# Nanobody substitutions at the Dmd interface

The target is Dmd, possibly a single domain of it: MKTKKEIKEQRKELKDSATSVSLVKKGDKRIASPSRICSLCGQQLSGMNYTKGKALSKVNHFHLQYSKYIYFDICADINNCYKNLRKRGEMD

The starting binder is a 116-residue nanobody: EVQLVESGGGLVQPGRSLTLSCAASGFTFGTNVAGWYRQAPGKQRELVAAILRGVTKYADSVKGRFTISRDNAKNSIYLQMNSLRPEDTALYYCAAFNLGTGELYWGQGTQVTVSS

Predicted starting complex, target first:
């Protein structure tokens, strides 16, 4: 069972250790992947832009870059993480 | 000198399982970023799975079938590959990224071939 304290600590650690942190707003078409998922709660963050055949951000999120090859994504709104984890039975 | 040594590759039938291992020397997986990448002939190298502390990430094509894990006591990472498919055929690389220095390290790769 996950706690709010644990989620806050994980978010801080991921952001603090990232080489760059980008806020990606819903509707942004300049993203590389239609399959971004929040690493903490599983929220789908992007999808396919059928009009242009390119990726589209579906949820405000932080894109956390560590190297040329390594990225993590998390919901921008931590309350969204709490909501999703509770829905899955993984948080009080 | 940093060395990453992969093992566990081989030829298997579709639907079977394999476990890949990557042992590090001169590098500590611990709190650093580590992962598995693969490259099929004629394709670009792609992420399969990554781990940073307790947080994991998977390529969409392997989610639910593959599991990355880390054993700090053995200074190793693993990739459990279940329900293997022909499209999983590739050279699999261990990768490690030192958060303190910004240096990225690669192993030599281990071949996985899934063929009926």
């Amino acid at each position: 069972m996950k706690t709010k304290k644990e989620i806050k600590e994980q978010r801080k650690e991921l952001k603090d250790s990232a080489t760059s942190v980008s806020l990606v707003k819903k509707g942004d078409k300049r993203i590389a992947s239609p399959s971004r998922i929040c690493s903490l709660c599983g929220q789908q963050l992007s999808g396919m832009n059928y009009t242009k055949g390119k990726a589209l951000s579906k949820v405000n999120h932080f894109h956390l870059q560590y190297s040329k090859y390594i990225y993590f994504d998390i919901c921008a709104d931590i309350n969204n993480c709490y909501k999703n984890l509770r829905k899955r039975g993984e948080m009080d | 000198e940093v060395q990453l040594v992969e093992s566990g590759g081989g030829l298997v039938q579709p639907g079977r399982s394999l476990t890949l291992s990557c042992a590090a020397s001169g590098f500590t997986f611990g709190t650093n970023v580590a992962g598995w990448y693969r490259q099929a002939p004629g394709k670009q190298r792609e992420l399969v799975a990554a781990i940073l502390r307790g947080v994991t990430k998977y390529a969409d094509s392997v989610k639910g079938r593959f599991t990355i894990s880390r054993d700090n006591a053995k200074n190793s990472i693993y990739l459990q590959m279940n329900s293997l498919r022909p499209e999983d055929t590739a050279l699999y690389y261990c990768a490690a990224f030192n958060l303190g220095t910004g240096e990225l390290y690669w192993g030599q790769g281990t071949q996985v071939t899934v063929s009926s």

Numbering runs sequentially along each chain, without an antibody scheme. Structures and binding changes alike come from computer prediction, not from the lab.

The site on Dmd combines helical residues (Q10, E13, L14, S17), strand residues (T19, Y66, S67, I70, Y71, F72) and loop residues (A18, S35, S39, L40, Y69). The nanobody meets it with its three binding loops, CDR1 to CDR3, and part of its framework. Each trial modifies the parent sequence, meaning the best design so far, and every substitution is in the binder.

## Trial 1: I51P and L52F

In this model, I51P with L52F appears to leave the binder worse at binding Dmd. In the parent's CDR2, L52 rests against target L14, Y66 and F72, while I51 only grazes F72. The variant cannot be placed reliably. Proline may distort the backbone, or phenylalanine may crowd the site, but their effects cannot be separated.

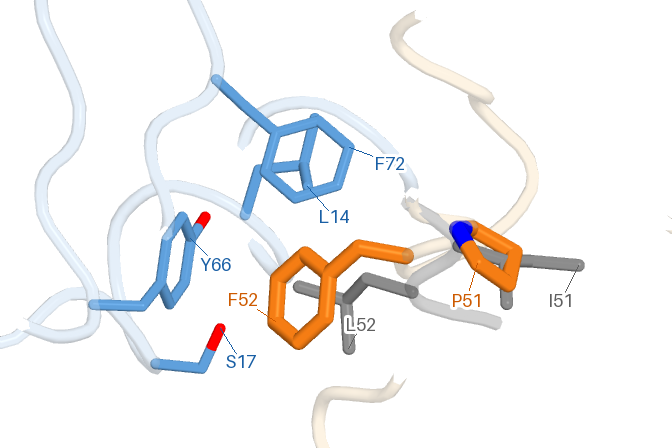
L52F and I51P are overlaid on the parent's pose, with old side chains gray, new ones orange, and target L14, S17, Y66 and F72 blue. Only one of the repeated predictions is pictured each time, with dashes for its possible hydrogen bonds; some don't hold up in repeat predictions, and the text doesn't count them.

## Trial 2: K57I

Summary for K57I: a predicted setback. K57 in CDR2 hydrogen-bonds to the backbone of target Y71 and lies against Y71 and F72. The variant's position is uncertain, but isoleucine lacks both lysine's reach and its amino group, which plausibly explains the loss.

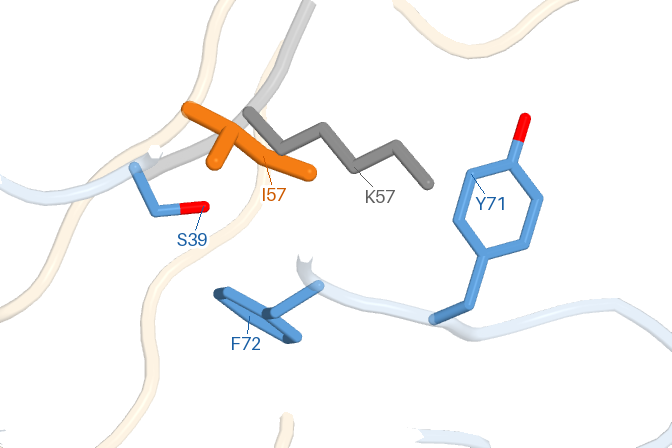
K57I is shown with target S39, Y71 and F72.

## Trial 3: V55L

Here is the call for V55L: predicted binding is down. V55 in CDR2 nestles among target Q10, L14, S39, L40 and F72. No dependable pose emerges with leucine. Since both residues are hydrophobic, the likely problem is size or shape.

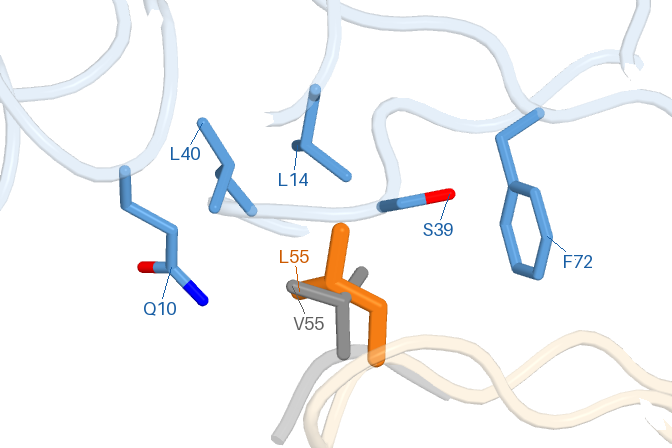
V55L is shown among target Q10, L14, S39, L40 and F72.

## Trial 4: L99T

My read on L99T: probably no real difference in predicted affinity. L99 in CDR3 brushes target S17 and Y66, and threonine keeps only the faint S17 contact. Binder Y37 also stops packing against target Y69. Leucine apparently contributes little here, and the parent sequence stays.

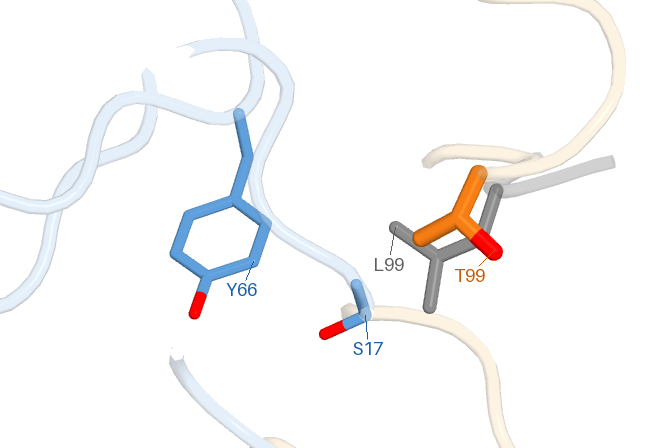
L99T is shown beside target S17 and Y66.

## Trial 5: A50Y, L52N and F97E

The computed effect of A50Y, L52N and F97E is unfavorable for binding. In the parent, A50 in CDR2 skims target F72, L52 covers the hydrophobic patch around it, and F97 in CDR3 meets target Y66 and S67. The variant has no trustworthy placement. Added bulk at 50 or polar groups at 52 and 97 could each spoil that packing.

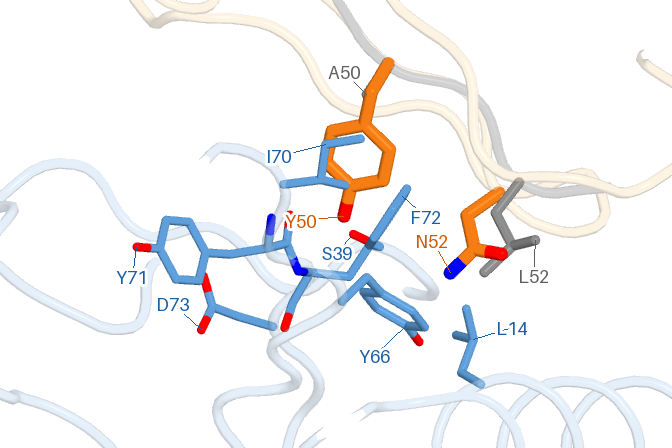
L52N and A50Y are overlaid on the parent's pose near target L14, Y66, I70 and F72.

## Trial 6: L99F

In this model, L99F appears to make the binder better at binding Dmd. Where leucine hardly reaches target S17 and Y66, phenylalanine packs against both, suggesting that its larger ring fills a gap. Elsewhere, binder V33 and A50 gain packing against target F72, and binder Y37 against target I70. L99F enters the parent sequence.

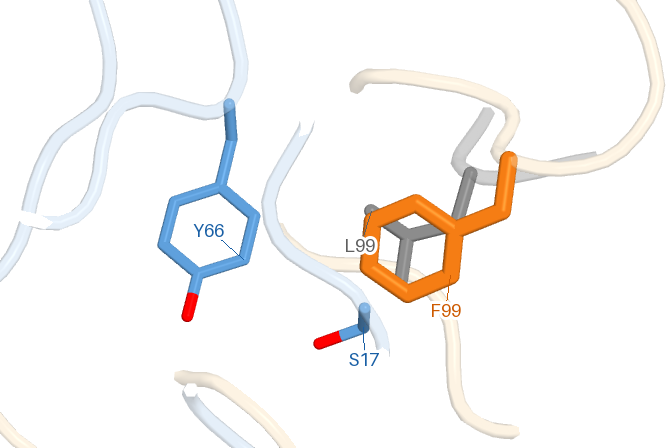
L99F is shown beside target S17 and Y66.

## Trial 7: V55Y

Summary for V55Y: a large predicted setback. Valine's niche beside target L14, L40 and F72 must now take a bulky ring, and the variant finds no convincing pose. Together with V55L, this suggests a space with little room to spare.

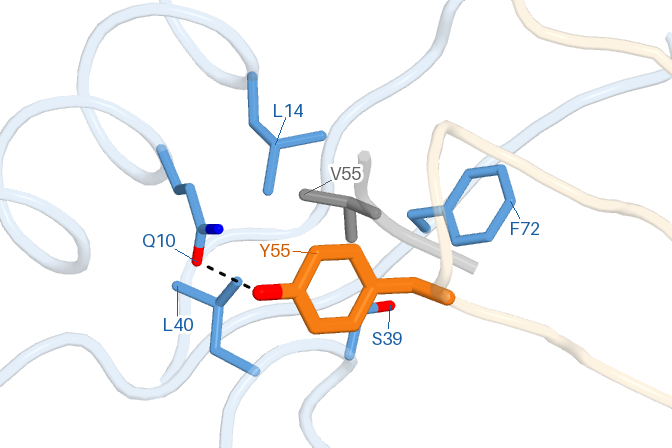
V55Y is shown among target Q10, L14, S39, L40 and F72.

## Trial 8: R53L, T56I and F97Y

The call for R53L, T56I and F97Y: modelled binding is down. In the parent's CDR2, R53 forms a salt bridge with target E13, and T56 lightly touches target S39 and F72. Leucine cannot pair with that negative charge, while F97Y adds a hydroxyl near target Y66 and S67. The new contacts are uncertain, and no single substitution can be blamed.

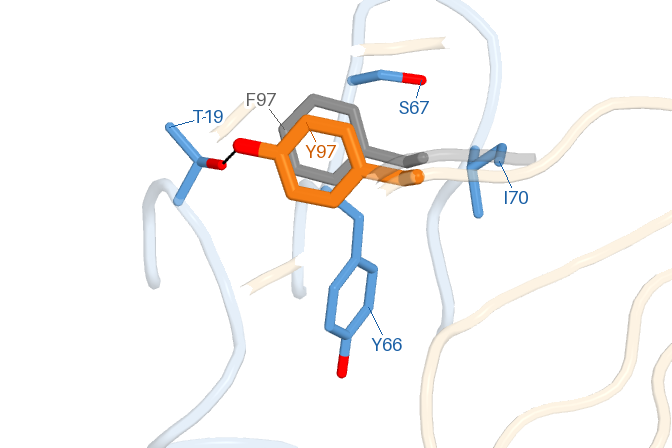
F97Y is shown with target T19, Y66, S67 and I70.

## Trial 9: V33D and F97Y

My read on V33D with F97Y: probably a large loss in predicted affinity. V33 in CDR1 sits against target Y66, I70 and F72. Burying aspartate's charge there should be costly, although there is no reliable pose to confirm it. F97Y may also contribute.

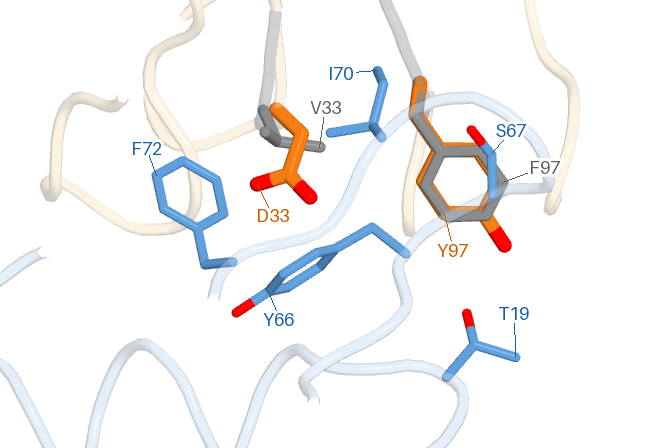
F97Y and V33D are overlaid on the parent's pose near target Y66, S67, I70 and F72.

## Trial 10: G54S and G102K

The predicted effect of G54S with G102K is favorable for binding. In CDR2, serine turns glycine's glancing contact with target Q10 into a hydrogen bond. In CDR3, lysine just reaches target T19, where glycine has no steady contact. These additions seem to outweigh the packing lost between binder Y37 and target I70, and between binder K57 and target Y71. Either substitution could be responsible, and both are carried forward.

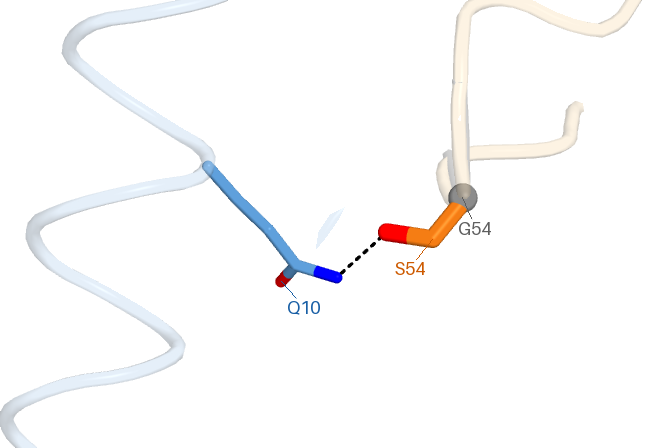
G54S is shown beside target Q10.

## Trial 11: F99L

In this model, F99L appears to leave binding no better or worse. Leucine now packs against target S17 and Y66, as phenylalanine does. Binder F97 gains packing with target I70, while binder A50 loses it with target F72. The ring's advantage thus seems to depend on the surrounding sequence. The parent keeps F99.

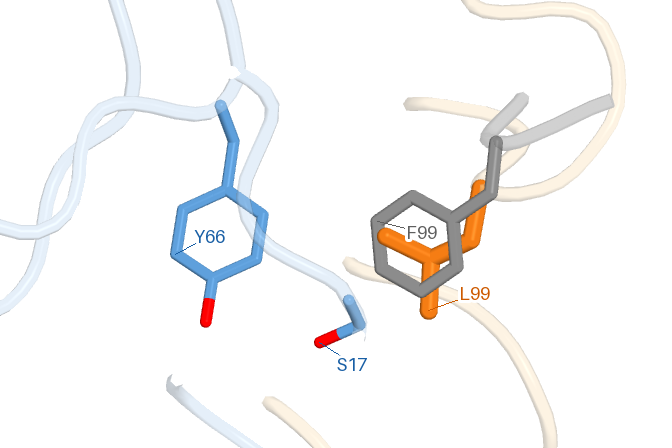
F99L is shown beside target S17 and Y66.

## Trial 12: I51F, K57Y and K102H

Summary for I51F, K57Y and K102H: a large computed setback. Binder I51 and K102 make only marginal contacts in the parent, whereas K57 bonds to the backbone of target Y71. Losing that bond would fit the K57I result, but this variant cannot be positioned with confidence, and any of the three changes may matter.

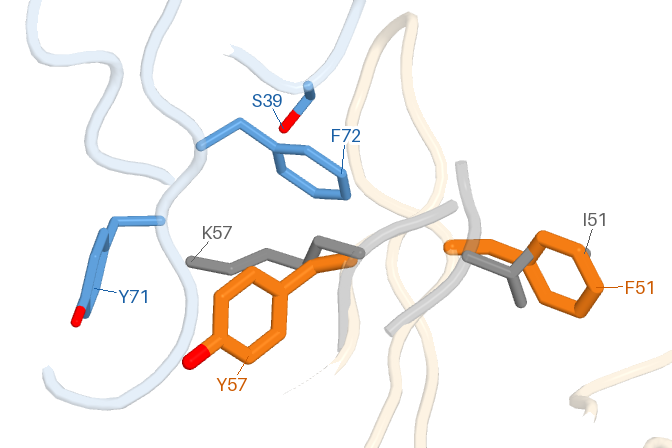
K57Y and I51F are overlaid on the parent's pose near target S39, Y71 and F72.

## Trial 13: R53K, S54M and K102R

The call for R53K, S54M and K102R: predicted binding is up. K53 forms a salt bridge with target E13, which R53 merely lies against in this parent. M54 gives up serine's hydrogen bond to target Q10. R102 replaces lysine's faint touch with hydrogen bonds to target T19 and the backbone of target S17, plausibly because arginine's broad tip offers several donors. All three join the parent sequence.

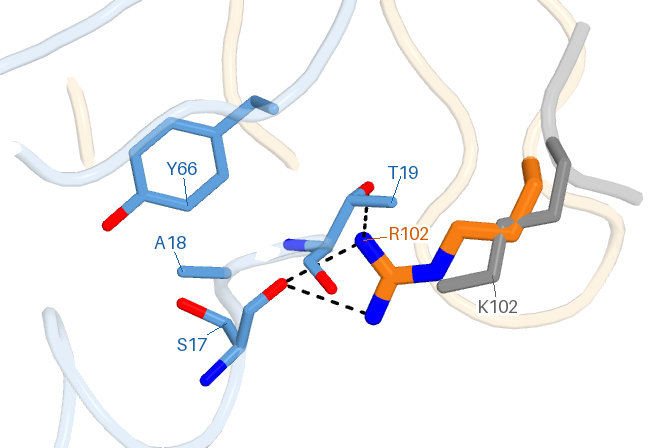
K102R is shown with target S17, A18, T19 and Y66.

## Trial 14: G30S, K53R and R102K

My read on G30S, K53R and R102K: probably no real change in modelled affinity. Position 30 in CDR1 has no steady target contact either way, and R53 keeps the salt bridge to target E13. K102 loses both hydrogen bonds and only skims target S17, A18 and T19. The contacts do not explain why this is tolerated. The parent is unchanged.

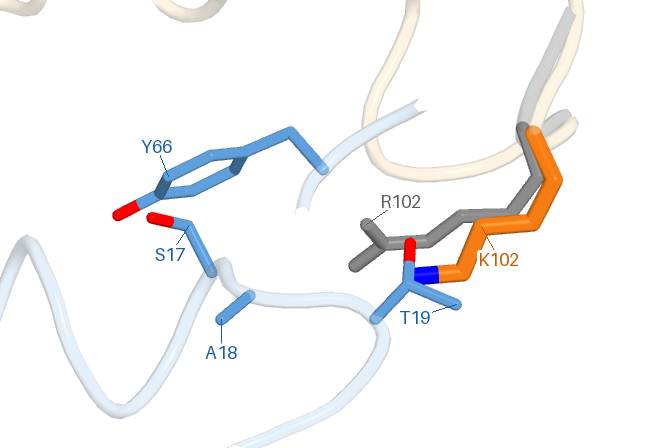
R102K is shown with target S17, A18, T19 and Y66.

## Trial 15: K53R and R102K

The computed effect of K53R with R102K is strongly unfavorable for binding. Again the salt bridge to target E13 survives, while the bonds to target S17 and T19 disappear. Only G30S separates this variant from the previous one, and the contacts do not account for so wide a gap.

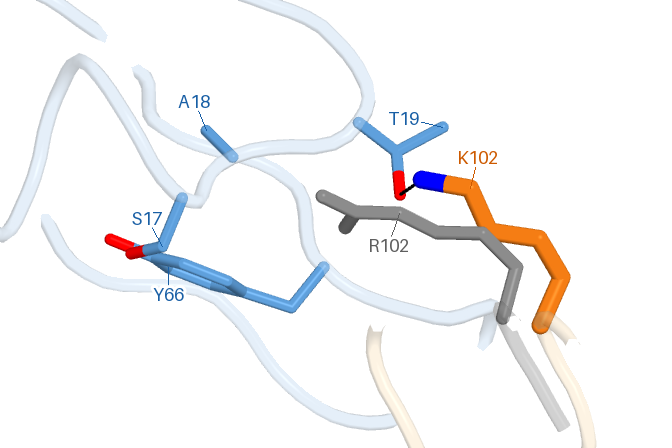
R102K is drawn beside target S17, A18, T19 and Y66.

## Trial 16: R102K

In this model, R102K alone appears to weaken binding. Lysine keeps the positive charge but trades the hydrogen bonds for a slight touch on target T19. This isolates position 102 and suggests that arginine's bonding geometry matters beyond its charge.

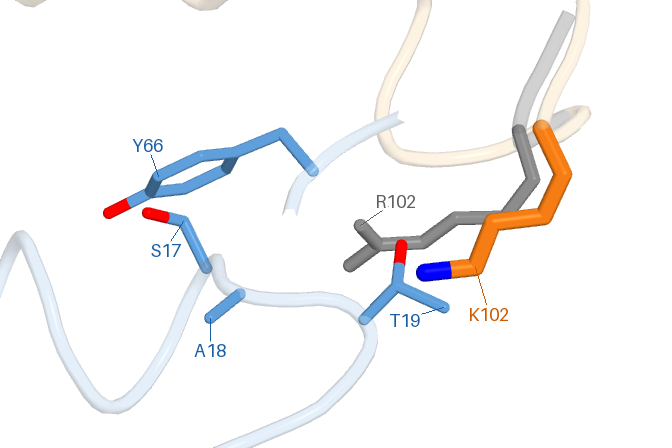
R102K appears alongside target S17, A18, T19 and Y66.

## Trial 17: L52N and F99L

Summary for L52N with F99L: a predicted setback. N52 keeps target F72 but loses target L14 and Y66, while L99 retains the packing of F99. Nearby, binder M54 settles against target Q10, E13 and L14 as binder K53 and V55 lose some packing. Since F99L is neutral in an earlier parent, the polar asparagine is the likelier cause.

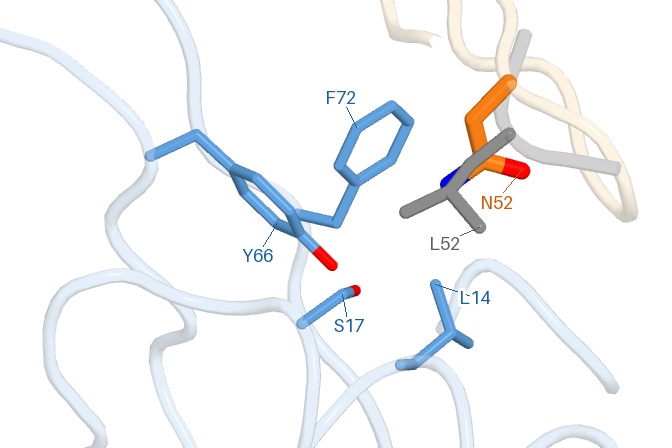
L52N is shown with target L14, S17, Y66 and F72.

## The resulting design

The best design overall comes from trial 13: EVQLVESGGGLVQPGRSLTLSCAASGFTFGTNVAGWYRQAPGKQRELVAAILKMVTKYADSVKGRFTISRDNAKNSIYLQMNSLRPEDTALYYCAAFNFGTRELYWGQGTQVTVSS

It differs from the start by R53K, G54M, L99F and G102R. It is predicted to bind far better, with moderate confidence in the modelled interface.

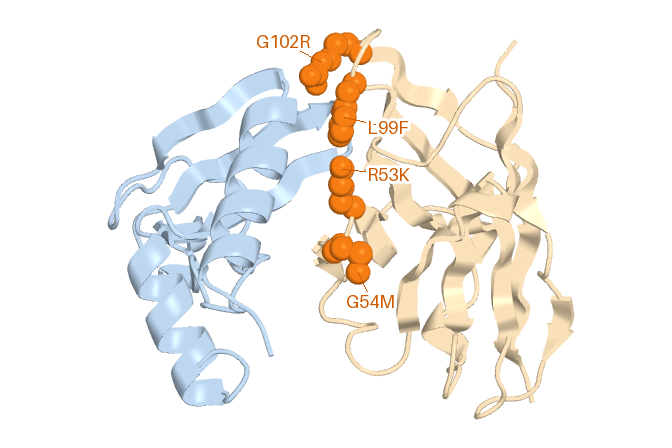
The final complex shows Dmd in pale blue and the binder in pale orange, with side chains that differ from the start as orange spheres.

## What Dmd wants from a binder

The predictions favor a closely fitted hydrophobic center, with binder V33, L52, V55 and F97 covering target L14, Y66, I70 and F72. Position 99 suits a hydrophobic side chain that reaches target S17 and Y66: phenylalanine, or leucine in some backgrounds. Binder Y37, L104 and W106 surround target Y69, though no trial varies them.

Around that center, the predictions favor K57 for the backbone of target Y71, a positive residue at 53 for target E13 (lysine in the best design), and R102 for target S17 and T19, although one variant tolerates lysine there. They disfavor enlarging V55 or replacing K57. Less certainly, because the evidence comes from combined substitutions, they also disfavor polar or charged groups at 33, 52 and 97, and proline or an aromatic ring at 51.